Researcher: The target is an Hpt domain-containing protein from Aeromonas: GISWLTLFGDEEVARSMAREYLEANRQDGEDMMLALARQDTQALVETAHRIKGAARMVGQQALATEAAQLEAAARLKQLDRLDELGQTVQALMDAIRGEMELWLDE

The starting nanobody, numbered sequentially along its chain, is: QVQLVESGGGLVQAGGSLRLSCAASRSNLSFYTMGWYRQAPGKQRELVADIDPFGYIDYADSVKGRFTIARDNAKNTAYLQMNSLKPEDTAVYYCNAWSFASRGSDLWGQGTQVTVSS

Backbone model:
């Protein structure tokens, strides 16, 4: 919503970036869930790193923080933490995607 | 066509320094995160450092305090200053540029060898 206009300064630019972020958010979420299912910690490090970077670019600090925790846990191969951290990251990604979809429909 | 042009690798004794550069040949990368990954023989590729368009920087724990990344957007270039090099820093270093709008189309350099002798 409003935070997107503040970040980009122009409503048309903000809406275009929001559409790009929605696509990236969906694809990154799928990649994360696949990496979790396969216990592929290298893929998870790389995907969490990108989720974190994208979240910073769109001002979503809570998501960036949780993605950083997932990235660190995957890098350390702390397998017992990955499912819970992944579920938290996915829930935040879903919530952000829902909010942006509603905003774009306005 | 966008290409990343890498320079600065080589052979150096432990304790020495090298400076890597990575420049885009034909595109504005101001909205990209730029950085380096490295891969030693028999090991998985790992992030060394990157810097996003807002100046946020991530370093691998193993290089913090020794390596410094910077970018010059006017030149479409990122720099990695590598000080206090150790034999375990020996690897091929790959420049990388990415953004969420370019998912699946990361830019990669061809890699440059860094070899640190004891």
């Amino acid at each position: 919503g409003i935070s997107w206009l503040t970040l980009f300064g122009d409503e048309e630019v903000a809406r275009s970036m929001a559409r790009e972020y929605l696509e990236a958010n969906r694809q990154d979420g799928e990649d994360m869930m696949l990496a979790l299912a396969r216990q592929d910690t290298q893929a998870l490090v790389e995907t969490a790193h990108r989720i974190k970077g994208a979240a910073r670019m769109v001002g979503q600090q809570a998501l960036a923080t949780e993605a950083a925790q997932l990235e660190a846990a995957a890098r350390l191969k702390q397998l017992d933490r990955l499912d819970e951290l992944g579920q938290t990251v996915q829930a935040l990604m879903d919530a952000i995607r829902g909010e942006m979809e509603l905003w774009l429909d306005e | 066509q966008v290409q990343l042009v890498e320079s600065g690798g080589g052979l150096v004794q432990a304790g020495g320094s090298l400076r890597l550069s990575c420049a885009a040949s034909r595109s504005n990368l101001s909205f990209y995160t730029m950085g380096w990954y490295r891969q030693a023989p028999g090991k998985q590729r790992e992030l060394v450092a990157d810097i996003d368009p807002f100046g946020y920087i991530d370093y691998a724990d193993s290089v913090k305090g020794r390596f410094t990344i910077a970018r010059d957007n006017a030149k479409n270039t990122a720099y990695l200053q590598m000080n206090s090099l150790k034999p375990e820093d020996t690897a091929v270093y790959y420049c990388n540029a990415w953004s969420f709008a370019s998912r699946g189309s990361d830019l990669w350099g061809q890699g440059t060898q860094v070899t640190v002798s004891s």

Modeller: All structures and binding outcomes here are computational predictions, and none has been measured.

Researcher: What does S99H do in the binder's CDR3?

Modeller: Predicted affinity is about the same. Ser99 has no stable contact, and histidine only grazes the target's Met17 and Met57. Elsewhere, the binder's Arg45 loses its salt bridge to target Glu46. The starting design remains the reference.

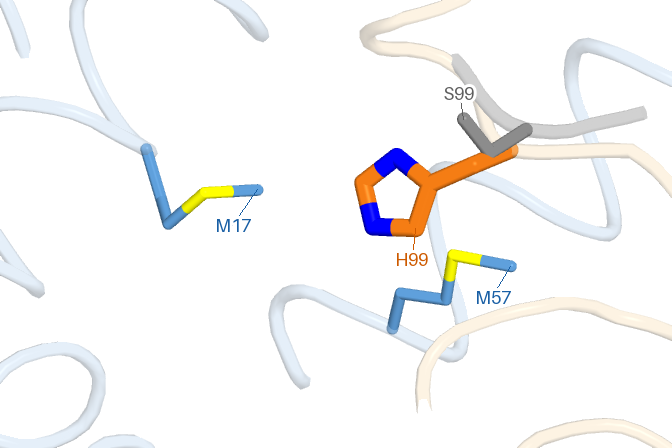
S99H near target Met17 and Met57, with the old side chain gray, the new one orange and target residues blue. Dashes in these pictures mark polar contacts in a single prediction; the text counts only contacts that most of the models share.

Researcher: And W98P, next door?

Modeller: It is expected to reduce affinity sharply. Trp98 rests against target Arg50 and Gly53, while the proline candidate cannot be placed reliably. Losing the broad ring and constraining the backbone could both contribute.

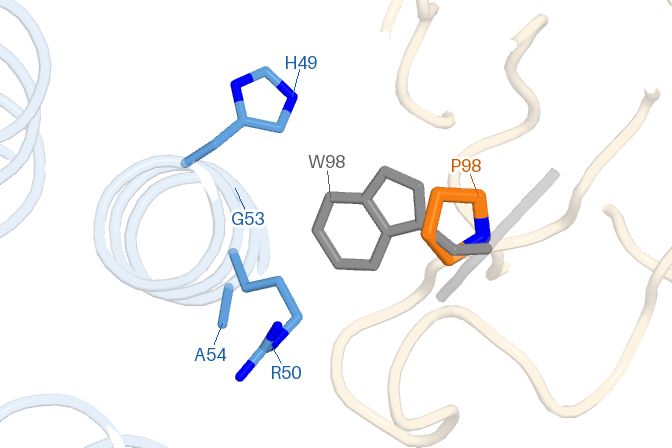
W98P with target His49, Arg50, Gly53 and Ala54.

Researcher: What about P53A in CDR2 together with S102Y in CDR3?

Modeller: This candidate is predicted to bind more tightly and becomes the reference. Ala53 touches target Met57 as proline did, while Tyr102 reaches target Met17 and Glu20, where serine had no lasting contact. The binder's Phe31 and Asp52 also gain packing on target Phe8 and Met57, respectively, though its Phe100 leaves Glu20. Neither change can be credited alone.

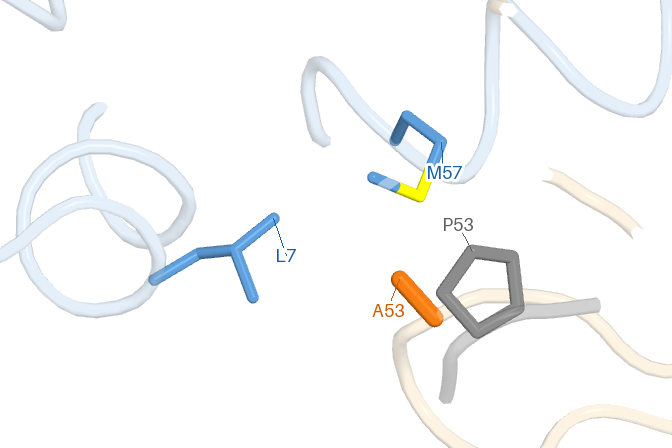
P53A with target Leu7 and Met57.

Researcher: How does Y56H in CDR2 compare?

Modeller: It is expected to enhance affinity, so the reference now includes it. Both rings lie against target Arg56, and the binder's Phe31 picks up target Met57 as Ala53 lets go of it. These contacts do not clearly explain the gain.

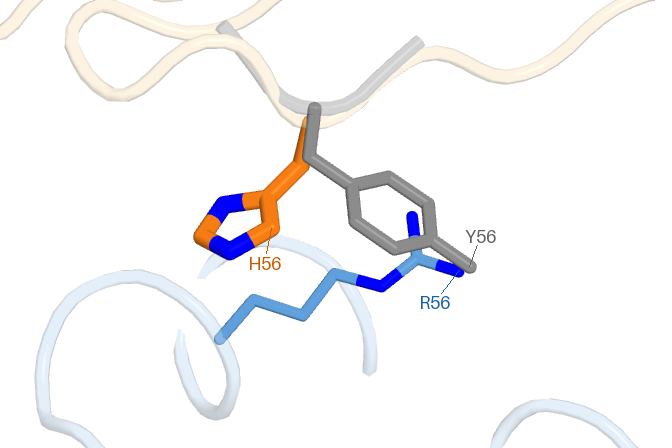
Y56H beside target Arg56.

Researcher: Suppose D58I is combined with S99G?

Modeller: The pair is predicted to bind much more weakly. The binder's Asp58 forms salt bridges with target Lys52 and Arg56; isoleucine cannot, and sits against Arg56, Ala64 and Ala68 in a shifted pose. Gly99 only brushes target Met57, and the hydrogen bond from binder Asp50 to target His49 disappears, although new ones form in the framework. Lost charge pairing is a plausible cause, but glycine may also loosen CDR3.

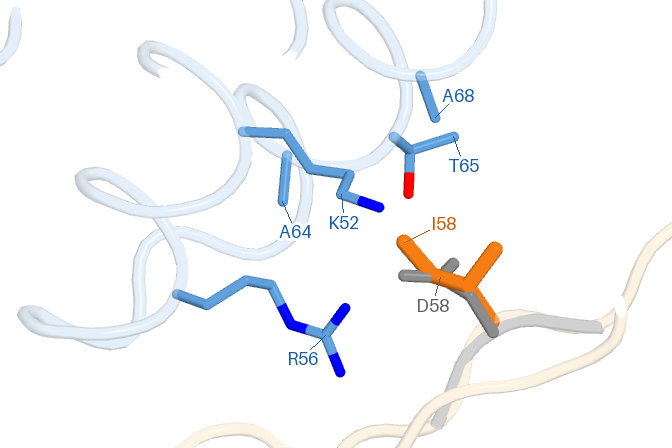
D58I with target Lys52, Arg56, Ala64, Thr65 and Ala68, the old binder overlaid on the new pose.

Researcher: What happens with S99D?

Modeller: Expected affinity falls. Ser99 skims target Arg50 in the reference, but aspartate finds no stable partner. The binder's Phe100 loses target Phe8 and its Tyr102 loses target Glu20, so the unpaired charge may disturb the loop.

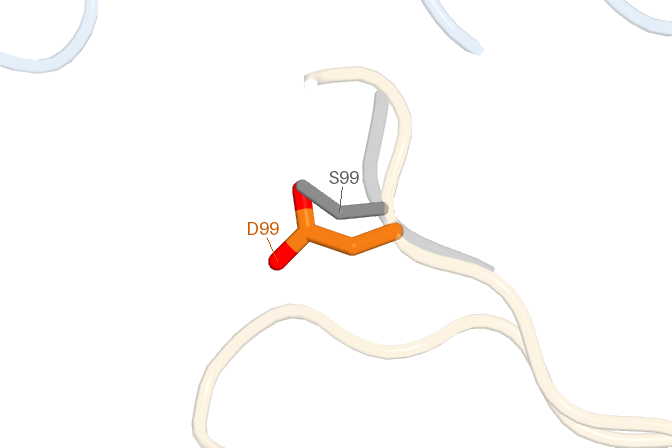
S99D, with no target residue close enough to be drawn.

Researcher: And D52G with I57L, both in CDR2?

Modeller: Together they are expected to reduce affinity greatly. Glycine gives up Asp52's packing on target Met57, while leucine, like isoleucine, hardly reaches target Arg56. The same Phe100 and Tyr102 contacts go. Position 52 changes more obviously, but this candidate cannot separate the two effects.

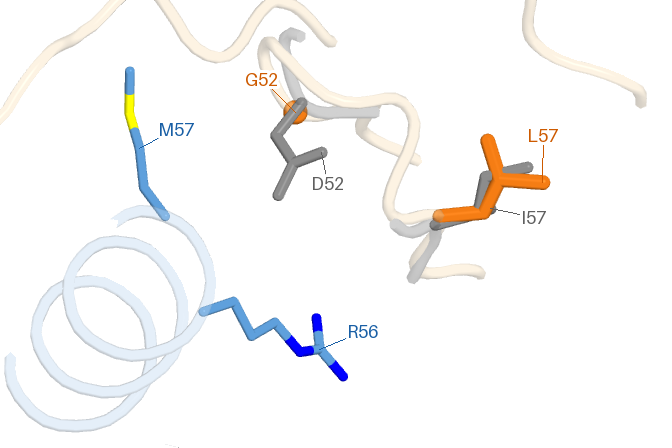
D52G and I57L with target Arg56 and Met57.

Researcher: What does F100L do in CDR3?

Modeller: It is predicted to bind more weakly. Phe100 occupies a largely hydrophobic patch formed by target Phe8, Met17, Tyr21, Ala54, Met57 and Val58. Leucine touches Glu20 but loses Phe8, Met17 and Val58, suggesting that it is too small to fill the site.

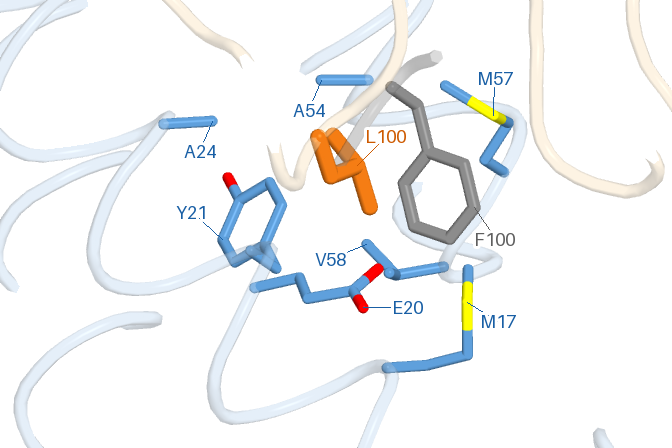
F100L among target Met17, Glu20, Tyr21, Ala24, Ala54, Met57 and Val58.

Researcher: And F100Y?

Modeller: Predicted binding is far weaker. Tyrosine loses target Phe8 and Val58 and meets Glu20 and Ala24 instead, while the binder's Tyr102 comes off Glu20. The added hydroxyl probably fits poorly in this greasy patch, so an aromatic ring alone is not enough.

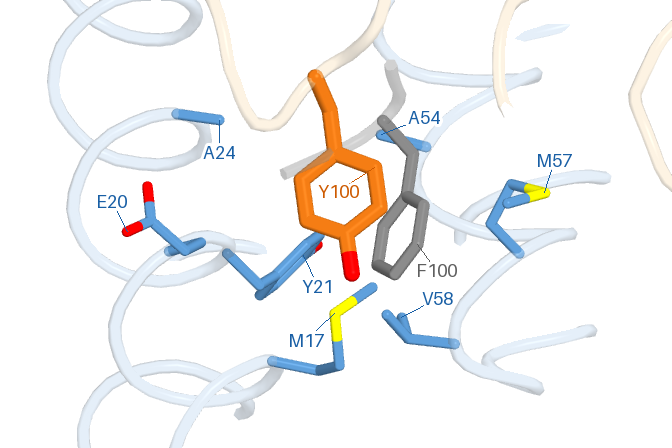
F100Y among target Met17, Glu20, Tyr21, Ala24, Ala54, Met57 and Val58.

Researcher: Further along CDR3, how does R103I fare?

Modeller: Expected affinity is essentially unchanged, and the reference stays. Arg103 forms salt bridges with target Asp28 and Asp31 and a hydrogen bond to the Gln27 backbone, but also lies near the positive Arg50. Isoleucine keeps just the packing on Ala24 and Gln27. Relief from repulsion may offset the lost polar bonds.

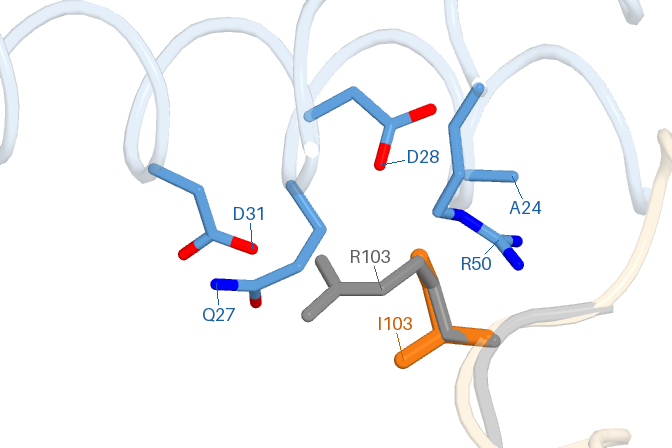
R103I with target Ala24, Gln27, Asp28, Asp31 and Arg50.

Researcher: What about R103Y?

Modeller: This candidate is predicted to bind more tightly, making it the new reference. Tyrosine retains the packing on target Ala24 and Gln27, and both rests against and hydrogen-bonds to Asp31. It seems to satisfy that acid without placing a positive charge beside target Arg50.

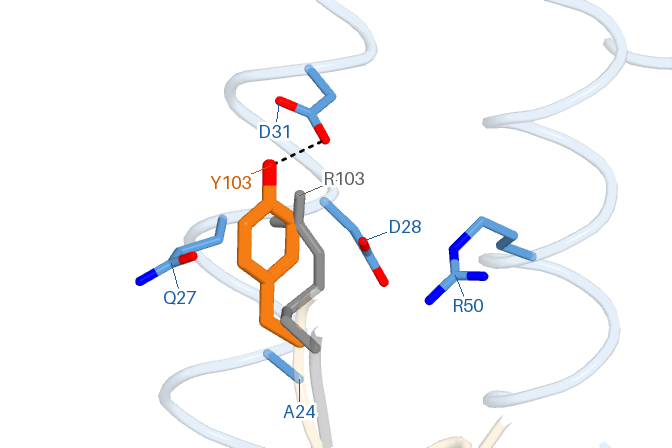
R103Y with target Ala24, Gln27, Asp28, Asp31 and Arg50.

Researcher: Then Y103G?

Modeller: That is expected to reduce affinity. Glycine loses the tyrosine's packing and hydrogen bond and merely grazes target Glu20. The binder's Phe100 and Tyr102 also lose target Phe8 and Glu20, respectively, suggesting that the side chain helps seat the loop.

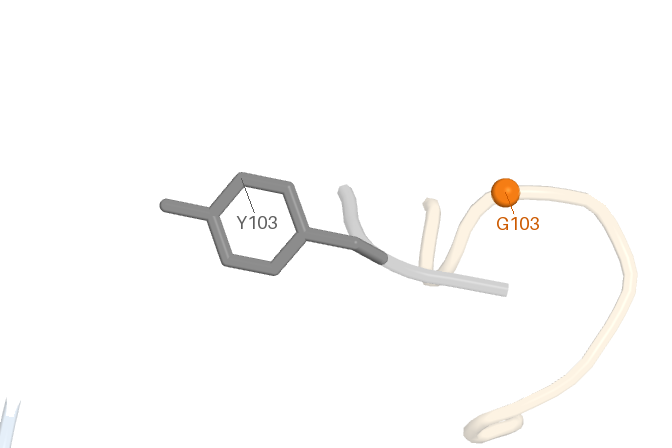
Y103G, the old binder overlaid on the new pose, with no target residue close enough to be drawn.

Researcher: How about F31V in CDR1 with D58M in CDR2?

Modeller: The candidate is predicted to bind far more weakly. In the reference, Phe31 meets target Phe8 and Asp58 pairs with target Lys52 and Arg56; with both replaced, no dependable pose emerges. Either the lost ring or the lost charge could be responsible.

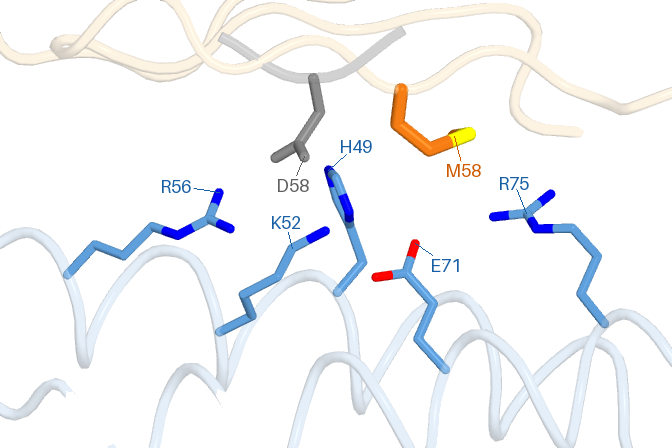
D58M with target His49, Lys52, Arg56, Glu71 and Arg75.

Researcher: What does A101N do in CDR3?

Modeller: Expected affinity drops steeply. Ala101 sits just at the edge of contact with target Met17, Glu20, Tyr21 and Ala24. Asparagine packs against Glu20, but the binder's Tyr102 loses that residue, Phe100 loses target Phe8, and Tyr103 shifts toward target Asp28. The larger side chain may displace its neighbours.

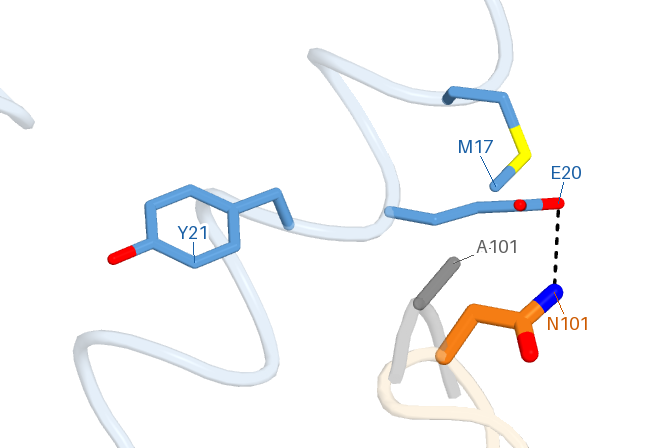
A101N with target Met17, Glu20 and Tyr21.

Researcher: And F54L in CDR2 combined with Y103R?

Modeller: Weaker binding is predicted. Leu54 keeps phenylalanine's contacts with target Leu7 and Met57. Arg103 regains its salt bridges, along with its closeness to target Arg50. The earlier comparison favored tyrosine over arginine, so that reversal could account for the decline, leaving leucine's effect uncertain.

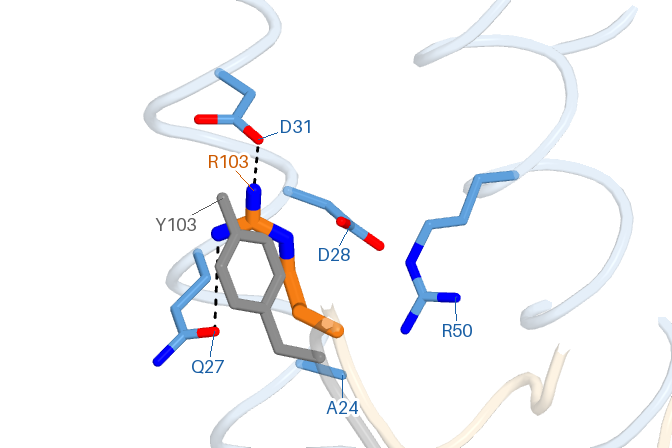
Y103R with target Ala24, Gln27, Asp28, Asp31 and Arg50.

Researcher: What about A101V?

Modeller: It is expected to reduce affinity substantially. Valine makes firmer contact with target Met17 than alanine does, yet the binder's Phe31 and Phe100 both lose target Phe8, and Tyr102 loses target Glu20. With polar and nonpolar replacements behaving alike, size looks like the constraint.

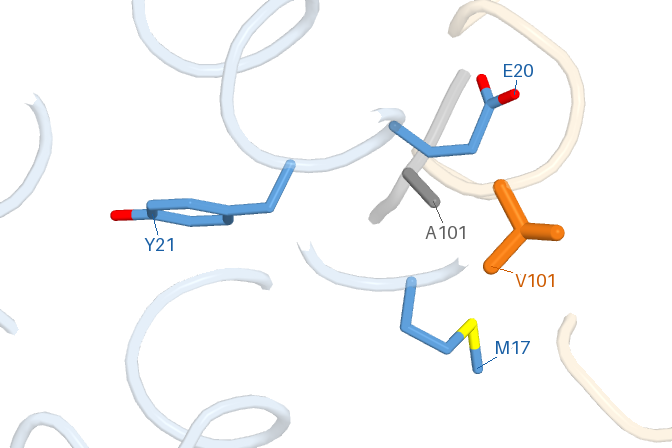
A101V with target Met17, Glu20 and Tyr21.

Researcher: How does Y103F compare?

Modeller: It is predicted to bind more weakly. Without the hydroxyl there is no hydrogen bond to target Asp31, and the ring also leaves Ala24 and Gln27, only brushing Glu20. That bond probably holds the tyrosine ring in place.

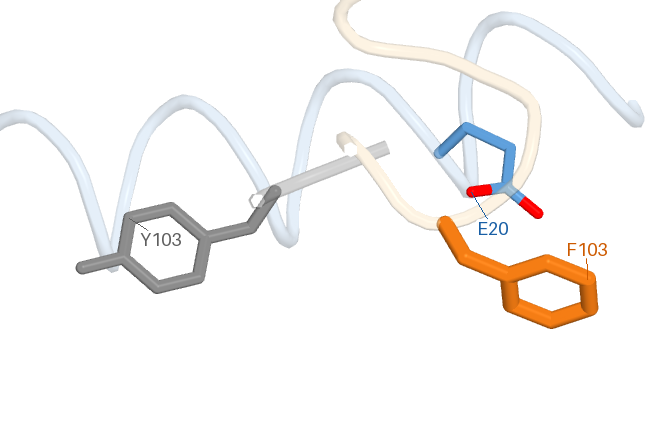
Y103F with target Glu20, the old binder overlaid on the new pose.

Researcher: Back in CDR2, what does D52R do?

Modeller: Predicted affinity is much lower. Asp52 lies against target Met57, whereas the arginine candidate has no trustworthy pose. A long, positive side chain may be hard to accommodate near target Arg56.

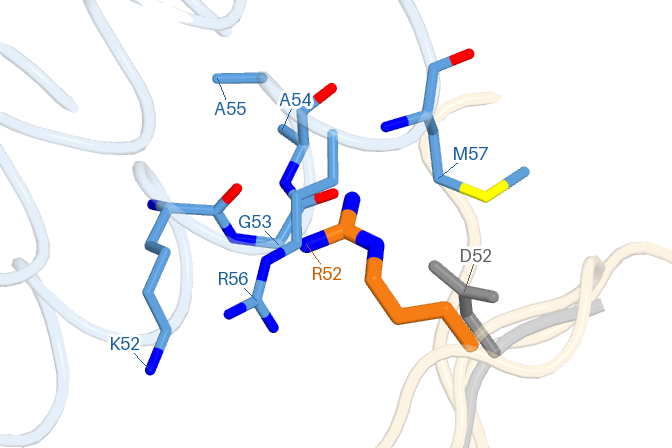
D52R overlaid on the earlier design's pose, with target Lys52, Gly53, Ala54, Ala55, Arg56 and Met57.

Researcher: And D52N?

Modeller: This too is predicted to bind much more weakly. Asparagine still touches target Met57, but the binder's His56 loses target Arg56, and Phe100 and Tyr102 again lose Phe8 and Glu20. Since the shapes are so similar, aspartate's charge or hydrogen bonding may organize the site, though no salt bridge appears to confirm that.

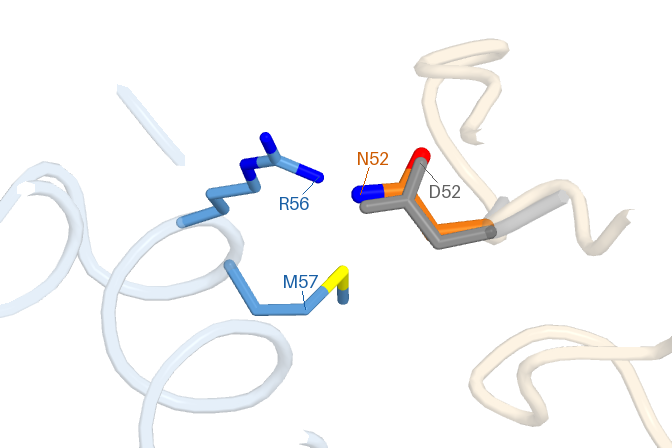
D52N with target Arg56 and Met57.

Researcher: Which design comes out best overall?

Modeller: The reference carrying P53A, Y56H, S102Y and R103Y, which has a confidently modelled interface and is predicted to bind far more tightly than the start: QVQLVESGGGLVQAGGSLRLSCAASRSNLSFYTMGWYRQAPGKQRELVADIDAFGHIDYADSVKGRFTIARDNAKNTAYLQMNSLKPEDTAVYYCNAWSFAYYGSDLWGQGTQVTVSS

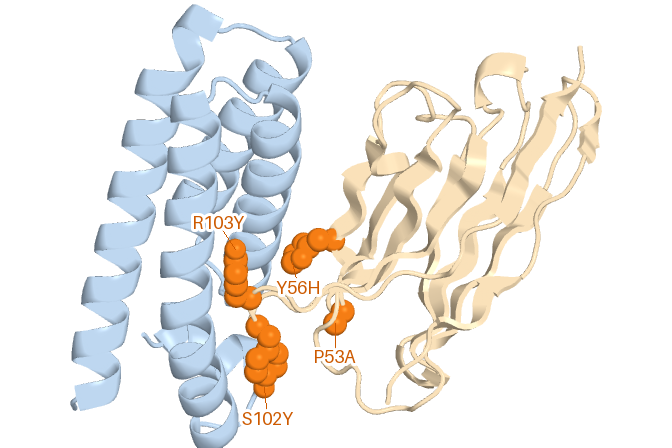
The final complex, with the target pale blue, the binder pale orange and side chains differing from the start as orange spheres.

Researcher: What does this target want from a binder?

Modeller: The predictions favor a CDR3 with Trp98 against target Arg50 and Gly53, Phe100 in the hydrophobic patch, a small Ala101, and Tyr103 offering an uncharged hydrogen-bond donor to target Asp31. Tyr102 on target Glu20 also looks useful: it arrives with Ala53, and many candidates with weaker predicted binding lose that contact.

In CDR2, they favor Asp52 by target Met57 and His56 against target Arg56. Asp58 probably suits the positive Lys52 and Arg56, though it is never changed alone. Binder Phe31, Arg45, Asp50 and Asp106 complete the modelled interface at target Phe8, Glu46, His49 and Arg50, respectively, but their individual contributions are unknown.

The predictions argue against proline at binder position 98, aspartate at 99, leucine or tyrosine at 100, extra bulk at 101, losing the hydroxyl at 103 and replacing Asp52. A new contact seems to be worth little when it unseats the residues around it.